# Redesigning a minibinder for a fungal cupin protein

The target was a cupin type-2 domain-containing protein from the Sordariomycetes, and the sequence used may represent just one of its domains.

Target sequence: MSQTTSVPEILSSFTEKWSPRLIASVNDHHVKVAKIDGSFIWHAHPDSEELFYLLSGKLTMEIQGEEPVVMKEGDMYVVPKGVTHKPVAENAVIMMVEREGTVNTGDQTDSERTKQVKDVRGDL

The binding site brought together a short helix near the target's N terminus, the loop following it, and the C-terminal tail. The binder was an 85-residue helical miniprotein that faced this surface mainly with its second and third helices.

Starting binder sequence: SLLGRLDALLALGEKYKQSKLVKNAMEEVEDVMADHDKASKAKDPKLPYGNPAVQQQIVDLLKALEGVLKNVIATAKAKLAARAQ

Predicted complex (target, then binder):
Amino acid sequence: MSQTTSVPEILSSFTEKWSPRLIASVNDHHVKVAKIDGSFIWHAHPDSEELFYLLSGKLTMEIQGEEPVVMKEGDMYVVPKGVTHKPVAENAVIMMVEREGTVNTGDQTDSERTKQVKDVRGDL
Amino acid sequence: SLLGRLDALLALGEKYKQSKLVKNAMEEVEDVMADHDKASKAKDPKLPYGNPAVQQQIVDLLKALEGVLKNVIATAKAKLAARAQ
């Protein structure tokens, strides 16, 4: 019998920024949570979309050649395939849905910002 | 004391290290301690954790480790209670 996943309890277990935790799978998609603050890098995912859901704080998605997407708590935004974007956060907590195997830095293959996801599925 | 809390929580964490959440929390503490130890030896050997900001970071991390251990232990007890019924 499956147990529920406690997102608040997982979030309380770490302080690292830009270090996603993999908390669930839905088919070939991963559900991740992360704490983010400050600017990430410009990047794109050529063959996949990314869903961002803002749990708390402030997140602005800078979009290359477009007006920024300013997110409030409870907002959801899906970054289209191949769209170059840069997340900019003020003490934000996010949930993400993306295809398994998605690397946080996407098309930026030699970035020091690349972070291995921490798989915590099934813990809480 | 900070060192006493550190020892106790890491020892308890070792018993529950099969939990990835506990393992990750312990690693975060250990990584900060390693960075702090290098900085302390370079600047002031009398302050094992160096500046107060790093000490507060360690306190916050120990609080996170304590919280996850509490949750993991409570979950294990609930599972055992349910199996006994």

On the target, the helix presented Glu9, Ile10, Ser12 and Ser13, the loop presented Thr15 and Glu16, and the tail ran from Lys118 to Leu124. Each step altered the best design so far, called the reference, and was judged against it. All structures and binding outcomes described here were predicted by computation, and none was measured in an assay.

## Step 1. Glutamate 28 to arginine

Glu28, in the binder's second helix, hydrogen-bonded to the side chain of target Thr15 and the backbone of Thr15 and Glu16, despite lying against the like-charged Glu16. When it became arginine, predicted affinity fell sharply, and the change was discarded.

The variant could not be placed reliably on the target. A positive charge might seem a better neighbour for Glu16, but backbone NH groups need a hydrogen-bond acceptor. A carboxylate fills that role and arginine's side chain cannot, which probably outweighed any charge attraction.

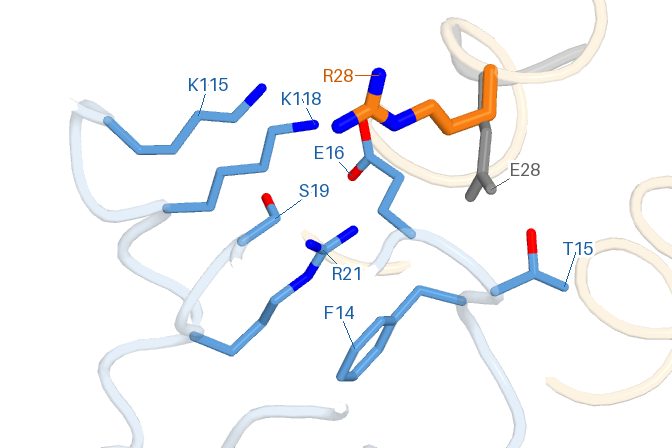
Glutamate 28 to arginine, overlaid on the earlier pose, with the old side chain in gray, the new one in orange, and target residues including Phe14, Thr15, Glu16 and Arg21 in blue. Each close-up shows one of several predicted models, with close polar atoms joined by dashes; the text counts only contacts that most of the models share.

## Step 2. Asparagine 24 to tyrosine and asparagine 71 to arginine

Two binder asparagines changed together: Asn24 in the second helix, which touched target Lys118, and Asn71 in the third, which touched target Glu9 and Leu124. The pair was predicted to improve binding, and both changes entered the reference.

Tyr24 lay against target Val120 as well as Lys118, while Arg71 kept the earlier contacts and formed a salt bridge with Glu9. Either broader nonpolar contact or charge pairing could have helped, and this step did not separate them.

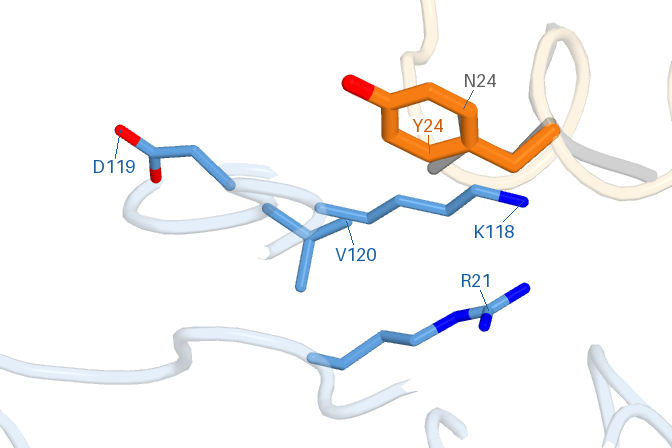
Asparagine 24 to tyrosine, beside target Arg21, Lys118, Asp119 and Val120.

## Step 3. Alanine 78 to glutamate

Ala78, in the binder's third helix, had no persistent contact with the target. Glutamate there left predicted binding about the same and was not kept. The longer, charged side chain found no partner either, which probably explained its lack of effect.

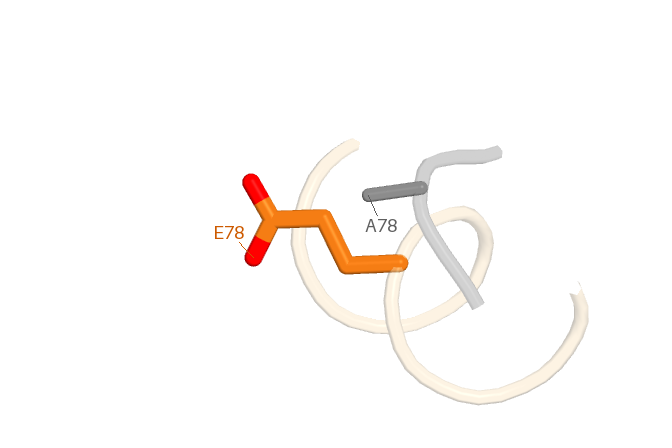
Alanine 78 to glutamate, with no target residue near enough to draw.

## Step 4. Glutamine 18 to glutamate

Gln18, in the loop before the binder's second helix, only grazed target Asp123. Computed binding was essentially unchanged with glutamate, so the reference stood. Glu18 made no lasting contact, suggesting that the original marginal one had contributed little.

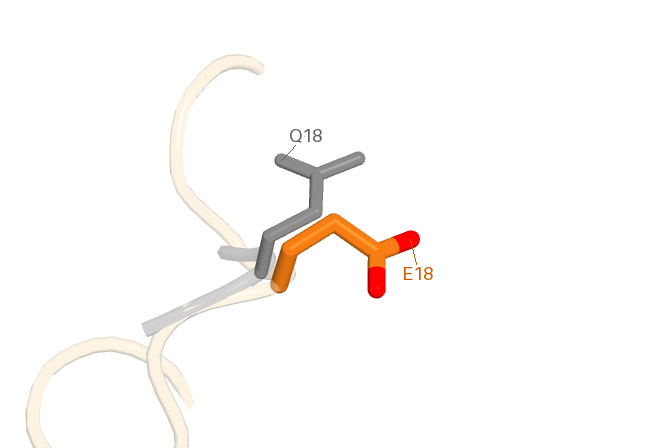
Glutamine 18 to glutamate, with no target residue within drawing range.

## Step 5. Aspartate 37 to glutamate

Asp37 sat in the binder's second helix without engaging the target. On lengthening it to glutamate, predicted affinity rose, and the change was carried forward.

Glu37 also stayed clear of the target, although binder Arg71 gained a hydrogen bond to the backbone of target Glu9. The contacts offered no direct explanation. Glutamate generally suits helices better than aspartate does, so an indirect effect through the binder's fold was possible.

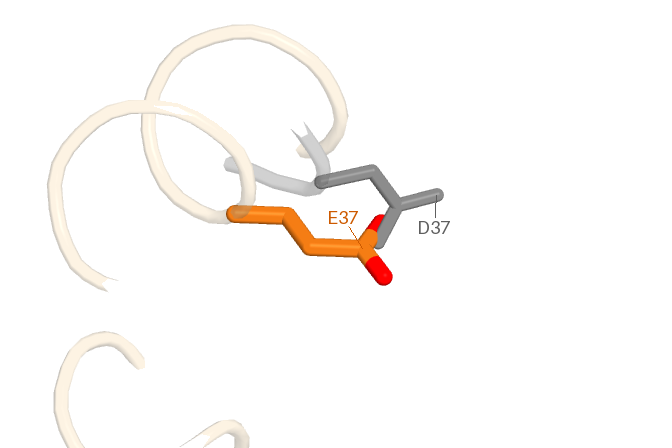
Aspartate 37 to glutamate, with no target residue close enough to appear.

## Step 6. Tyrosine 24 to threonine

Binder Tyr24 rested against Lys118 and Val120 in the target's tail. Replacing it with threonine was predicted to weaken binding greatly, and tyrosine stayed.

No dependable arrangement of the complex emerged. Loss of the ring was unlikely to be the whole reason, since the starting design had docked with asparagine here. Threonine also branches at its beta carbon, which may have strained the helix or fitted poorly against the tail.

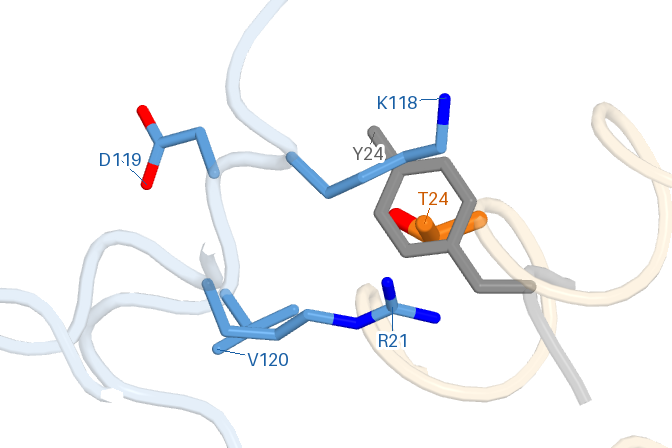
Tyrosine 24 to threonine, near target Arg21, Lys118, Asp119 and Val120.

## Step 7. Leucine 61 to histidine

Leu61, in the binder's third helix, made nonpolar contact with target Thr15. With histidine in its place, predicted binding was much stronger, and this design became the reference.

His61 hydrogen-bonded to Thr15, and the binder shifted on the target. Binder Ser19 now touched target Leu124, while binder Lys20 met Val120 and hydrogen-bonded to the backbone of Arg121. In exchange, binder Leu21 and Ala64 lost contact with target Asp123 and Ser13, respectively, and Arg71 lost its bond to the Glu9 backbone. A polar partner probably suited the Thr15 hydroxyl better than leucine had, though the wider rearrangement may also have contributed.

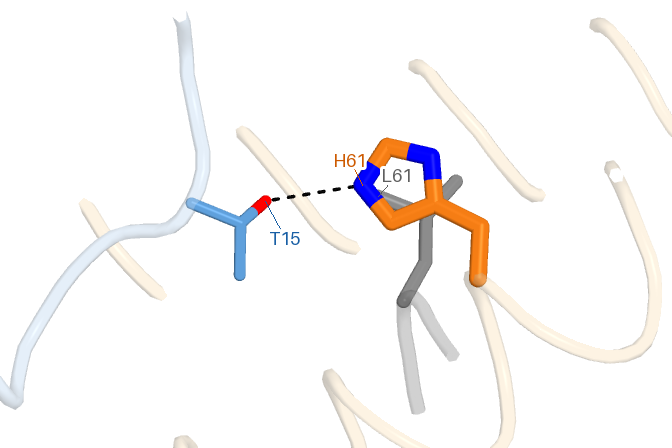
Leucine 61 to histidine, beside target Thr15, with the old binder overlaid on the new pose.

## Step 8. Lysine 79 to histidine

In this reference, Lys79 of the binder's third helix formed a salt bridge with target Glu9, lay against Leu124 and hydrogen-bonded to that residue's backbone. Computed binding went down with histidine, which was not adopted.

His79 retained only the nonpolar contact with Leu124. Binder Leu21 gained contacts with target Asp123 but left Glu9, and binder Lys20 lost its bond to Arg121 and its close fit against Asp123. Being shorter and mostly uncharged, histidine probably could not link the target's helix and tail as lysine had.

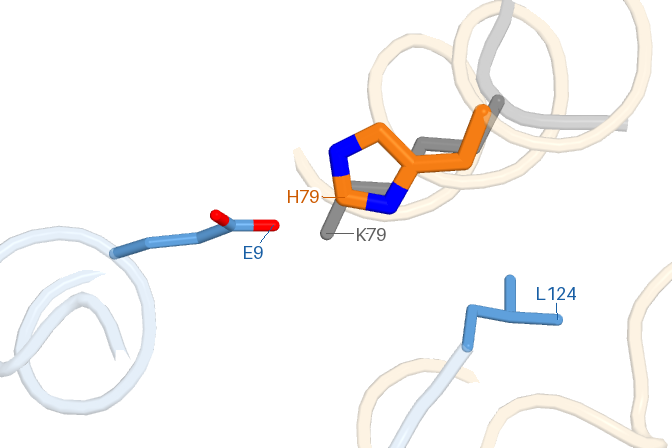
Lysine 79 to histidine, with target Glu9 and Leu124.

## Step 9. Lysine 20 to arginine

Lys20, at the start of the binder's second helix, touched target Val120 and Asp123 and hydrogen-bonded to the Arg121 backbone. Its own backbone bonded to Asp123. Predicted affinity held steady with arginine, so lysine remained.

Arg20 added salt bridges with target Asp119 and Asp123 and a hydrogen bond to the Asp119 backbone, while the backbone of binder Leu21 also bonded to Asp123. These extra interactions may have done little more than replace favorable ones with water.

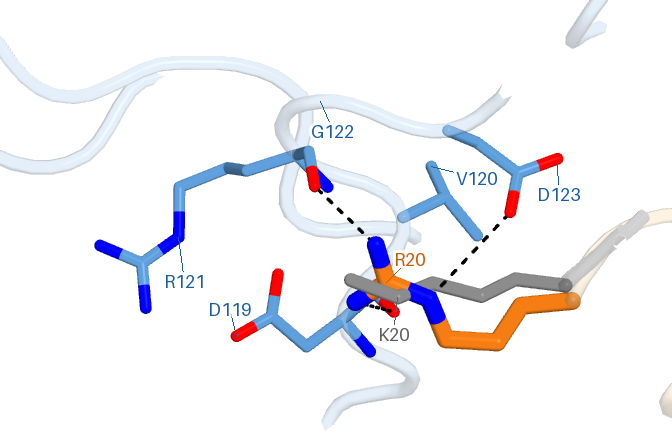
Lysine 20 to arginine, alongside target residues Asp119 through Asp123.

## Step 10. Leucine 21 to arginine and glutamate 28 to isoleucine

Both changes lay in the binder's second helix. Leu21 nestled among target Glu9, Ile10, Ser13 and Val120, and Glu28 hydrogen-bonded to the Thr15–Glu16 loop. Together, arginine and isoleucine were predicted to impair binding severely, and neither was kept.

The binder's position became too uncertain to assign contacts. Arginine would have brought charge into a partly hydrophobic patch, and isoleucine could not supply glutamate's hydrogen bonds. Either or both could have caused the decline.

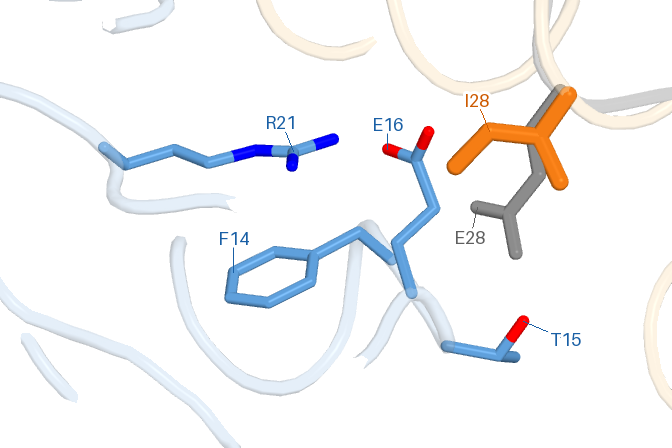
Glutamate 28 to isoleucine, overlaid on the earlier pose near target Phe14, Thr15, Glu16 and Arg21.

## Step 11. Glutamate 28 to threonine

Binder Glu28, with its hydrogen bonds to target Thr15 and the loop backbone, was next changed alone to threonine. Predicted binding was weaker, and the reference kept glutamate.

Thr28 touched and hydrogen-bonded to target Glu16, but the bonds to Thr15 and the backbone were gone, as was the bond from binder Ser19 to target Asp123. Neither position 28 nor binder Asp31 now held a negative charge near Glu16, yet that relief apparently did not compensate. A short hydroxyl side chain seemed only a partial substitute for the carboxylate.

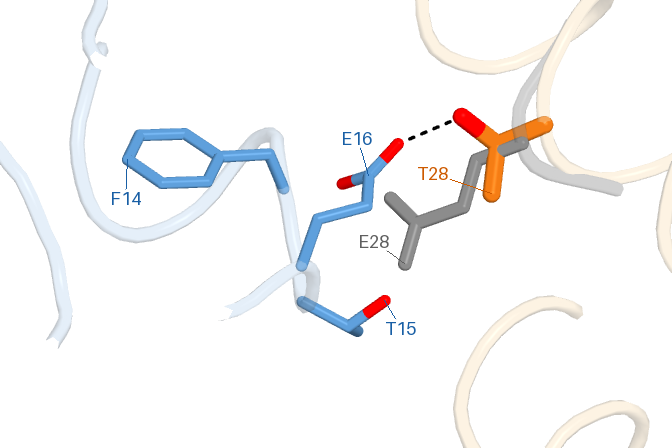
Glutamate 28 to threonine, facing target Phe14, Thr15 and Glu16.

## Step 12. Arginine 83 to valine

Arg83, near the end of the binder's third helix, brushed target Leu124. Valine made no appreciable difference to computed binding and was set aside. Val83 had no stable contact with the target, consistent with a position at the fringe of the interface.

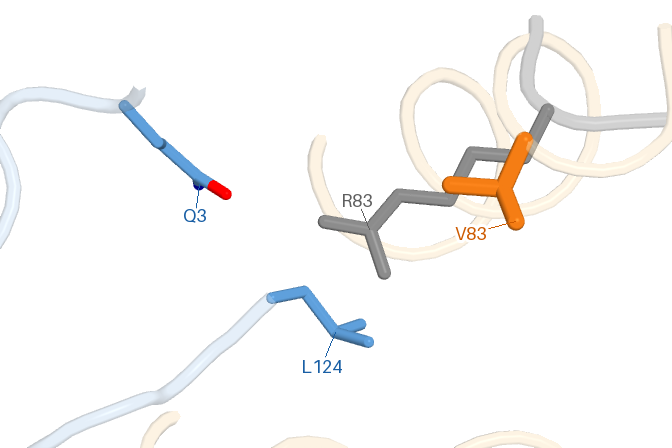
Arginine 83 to valine, with target Gln3 and Leu124.

## Step 13. Arginine 71 to lysine

By this stage, binder Arg71 hydrogen-bonded to the backbone of target Ser12 and no longer paired with Glu9. Predicted affinity stayed level when it became lysine, and arginine was retained. Lys71 made only glancing contact with Ser12, so the hydrogen bond appeared to be worth little.

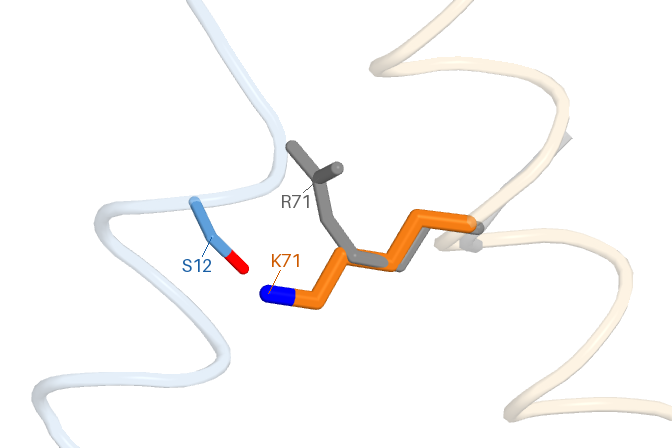
Arginine 71 to lysine, next to target Ser12.

## Step 14. Leucine 21 to tyrosine

Binder Leu21 sat where Glu9, Ile10 and Ser13 of the target's helix met Val120 of its tail. Tyrosine there was predicted to weaken binding and was not carried forward.

Tyr21 kept most of these neighbours but exchanged Glu9 for Asp123. Binder Lys20 moved its hydrogen bond from the backbone of target Arg121 to that of Asp119, while binder Glu28 and Arg71 settled against target Phe14 and Ser12, respectively. These scattered adjustments suggested that the larger ring fitted the space less well than leucine.

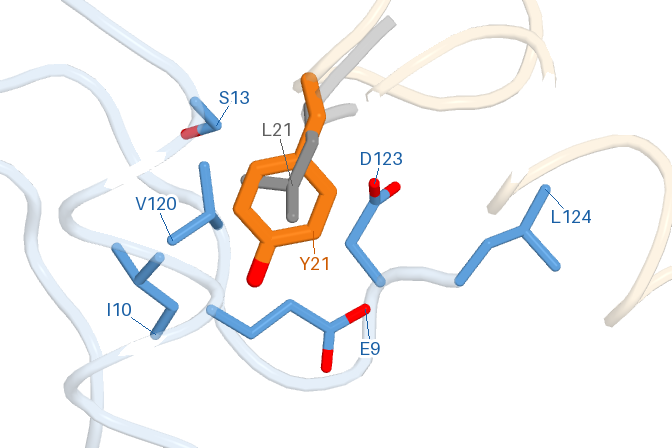
Leucine 21 to tyrosine, among target Glu9, Ile10, Ser13, Val120, Asp123 and Leu124.

## Step 15. Glycine 4 to alanine and tyrosine 24 to phenylalanine

Gly4, in the binder's first helix, had no regular target partner, whereas Tyr24 lay against target Lys118 and Val120. With both changed, predicted binding was much as before, and the reference stood.

Ala4 remained outside the interface, and Phe24 preserved tyrosine's contacts. The ring therefore seemed to matter more than its hydroxyl, although the accompanying change left some doubt.

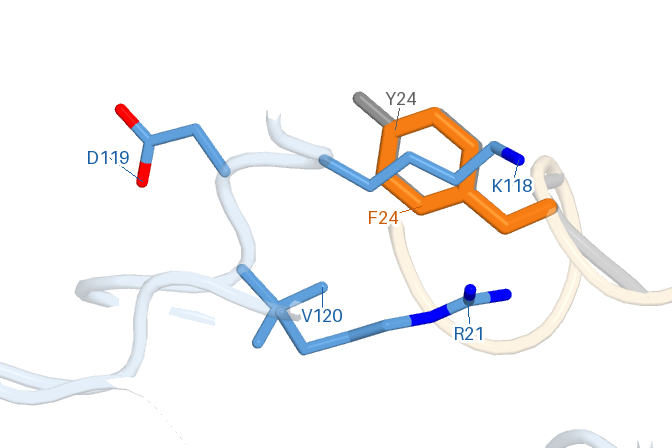
Tyrosine 24 to phenylalanine, with target Arg21, Lys118, Asp119 and Val120.

## Step 16. Lysine 20 to leucine

Binder Lys20 lay along target Val120 and Asp123, with its amino group bonded to the Arg121 backbone. Computed binding scarcely moved with leucine, which was not taken up.

Leu20 still touched Val120 and Asp123 and bonded to Asp123 through its backbone. The bond to Arg121 disappeared, as did that between binder Ser19 and Asp123. Since lysine, arginine and leucine performed alike, their shared backbone bond and aliphatic contact probably mattered more than charge.

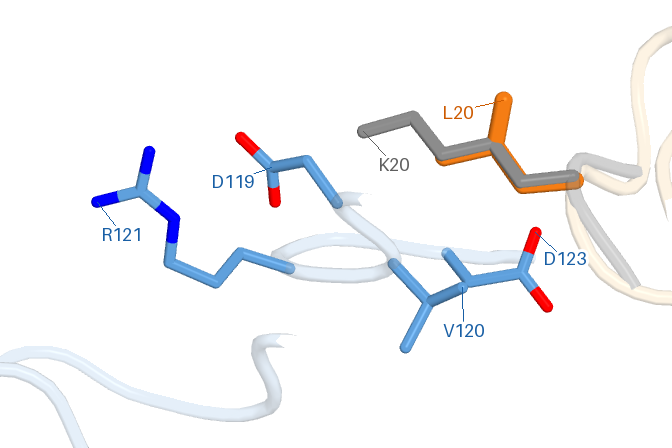
Lysine 20 to leucine, beside target Asp119, Val120, Arg121 and Asp123.

## Step 17. Leucine 47 to serine and arginine 71 to asparagine

Leu47 occupied a binder loop with no sustained target contact, and binder Arg71 bonded to the backbone of target Ser12. Changing them to serine and asparagine left predicted affinity about level, and neither change was retained.

Neither new residue engaged the target. Like step 13, this suggested that arginine at position 71 was dispensable in the shifted pose, whatever it had contributed earlier.

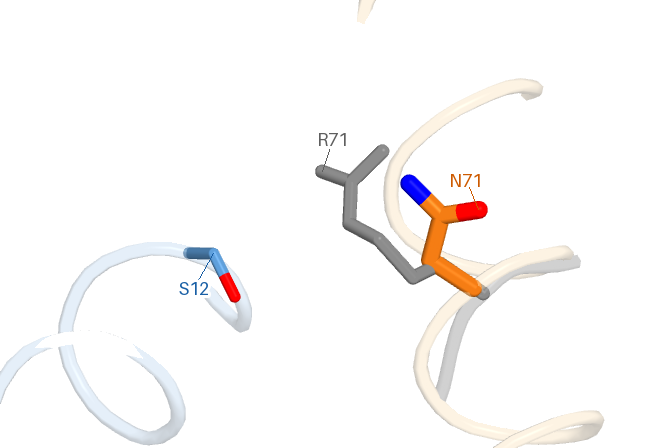
Arginine 71 to asparagine, near target Ser12.

## The final design

The best design was the reference established in step 7. It carried asparagine 24 to tyrosine, aspartate 37 to glutamate, leucine 61 to histidine and asparagine 71 to arginine. Its predicted binding was far stronger than that of the starting design, and its interface was modelled with confidence.

Final binder sequence: SLLGRLDALLALGEKYKQSKLVKYAMEEVEDVMADHEKASKAKDPKLPYGNPAVQQQIVDHLKALEGVLKRVIATAKAKLAARAQ

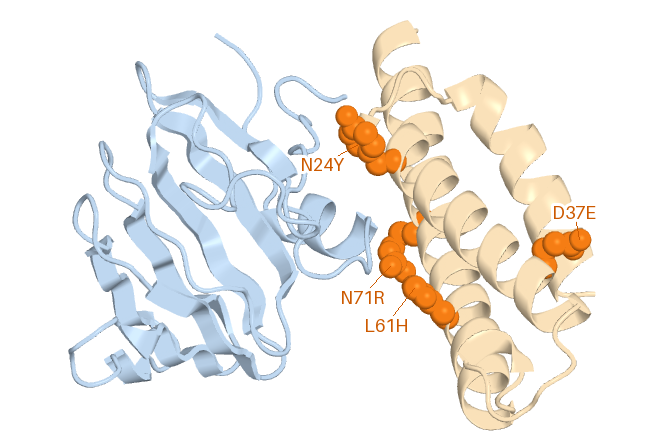
The whole final complex, with the target in pale blue, the binder in pale orange, and side chains that differ from the start as orange spheres.

## What the target wanted from a binder

At the target's Thr15–Glu16 loop, the predictions favored hydrogen-bonding partners: glutamate at binder position 28, despite the nearby negative charge, and histidine at 61. Between the target's helix and tail, they favored leucine at 21 against Ile10 and Val120, and lysine at 79 to reach both Glu9 and Leu124. An aromatic ring at 24, either tyrosine or phenylalanine, suited target Lys118 and Val120. Binder Leu65, Val68, Val72 and Leu80 supplied further nonpolar contact but were never varied.

Binder positions 20 and 71 tolerated different side chains, and most peripheral changes had little effect. The exception was the preference for glutamate at 37, which no direct contact explained.

The predictions disfavored removing the carboxylate at 28, placing threonine at 24, enlarging 21 to tyrosine, and substituting histidine at 79. Arginine at 21 was also suspect, though never tested alone. Adding positive charge opposite the target's acidic residues was no general recipe for stronger predicted binding, because side-chain shape and hydrogen bonding appeared to count at least as much.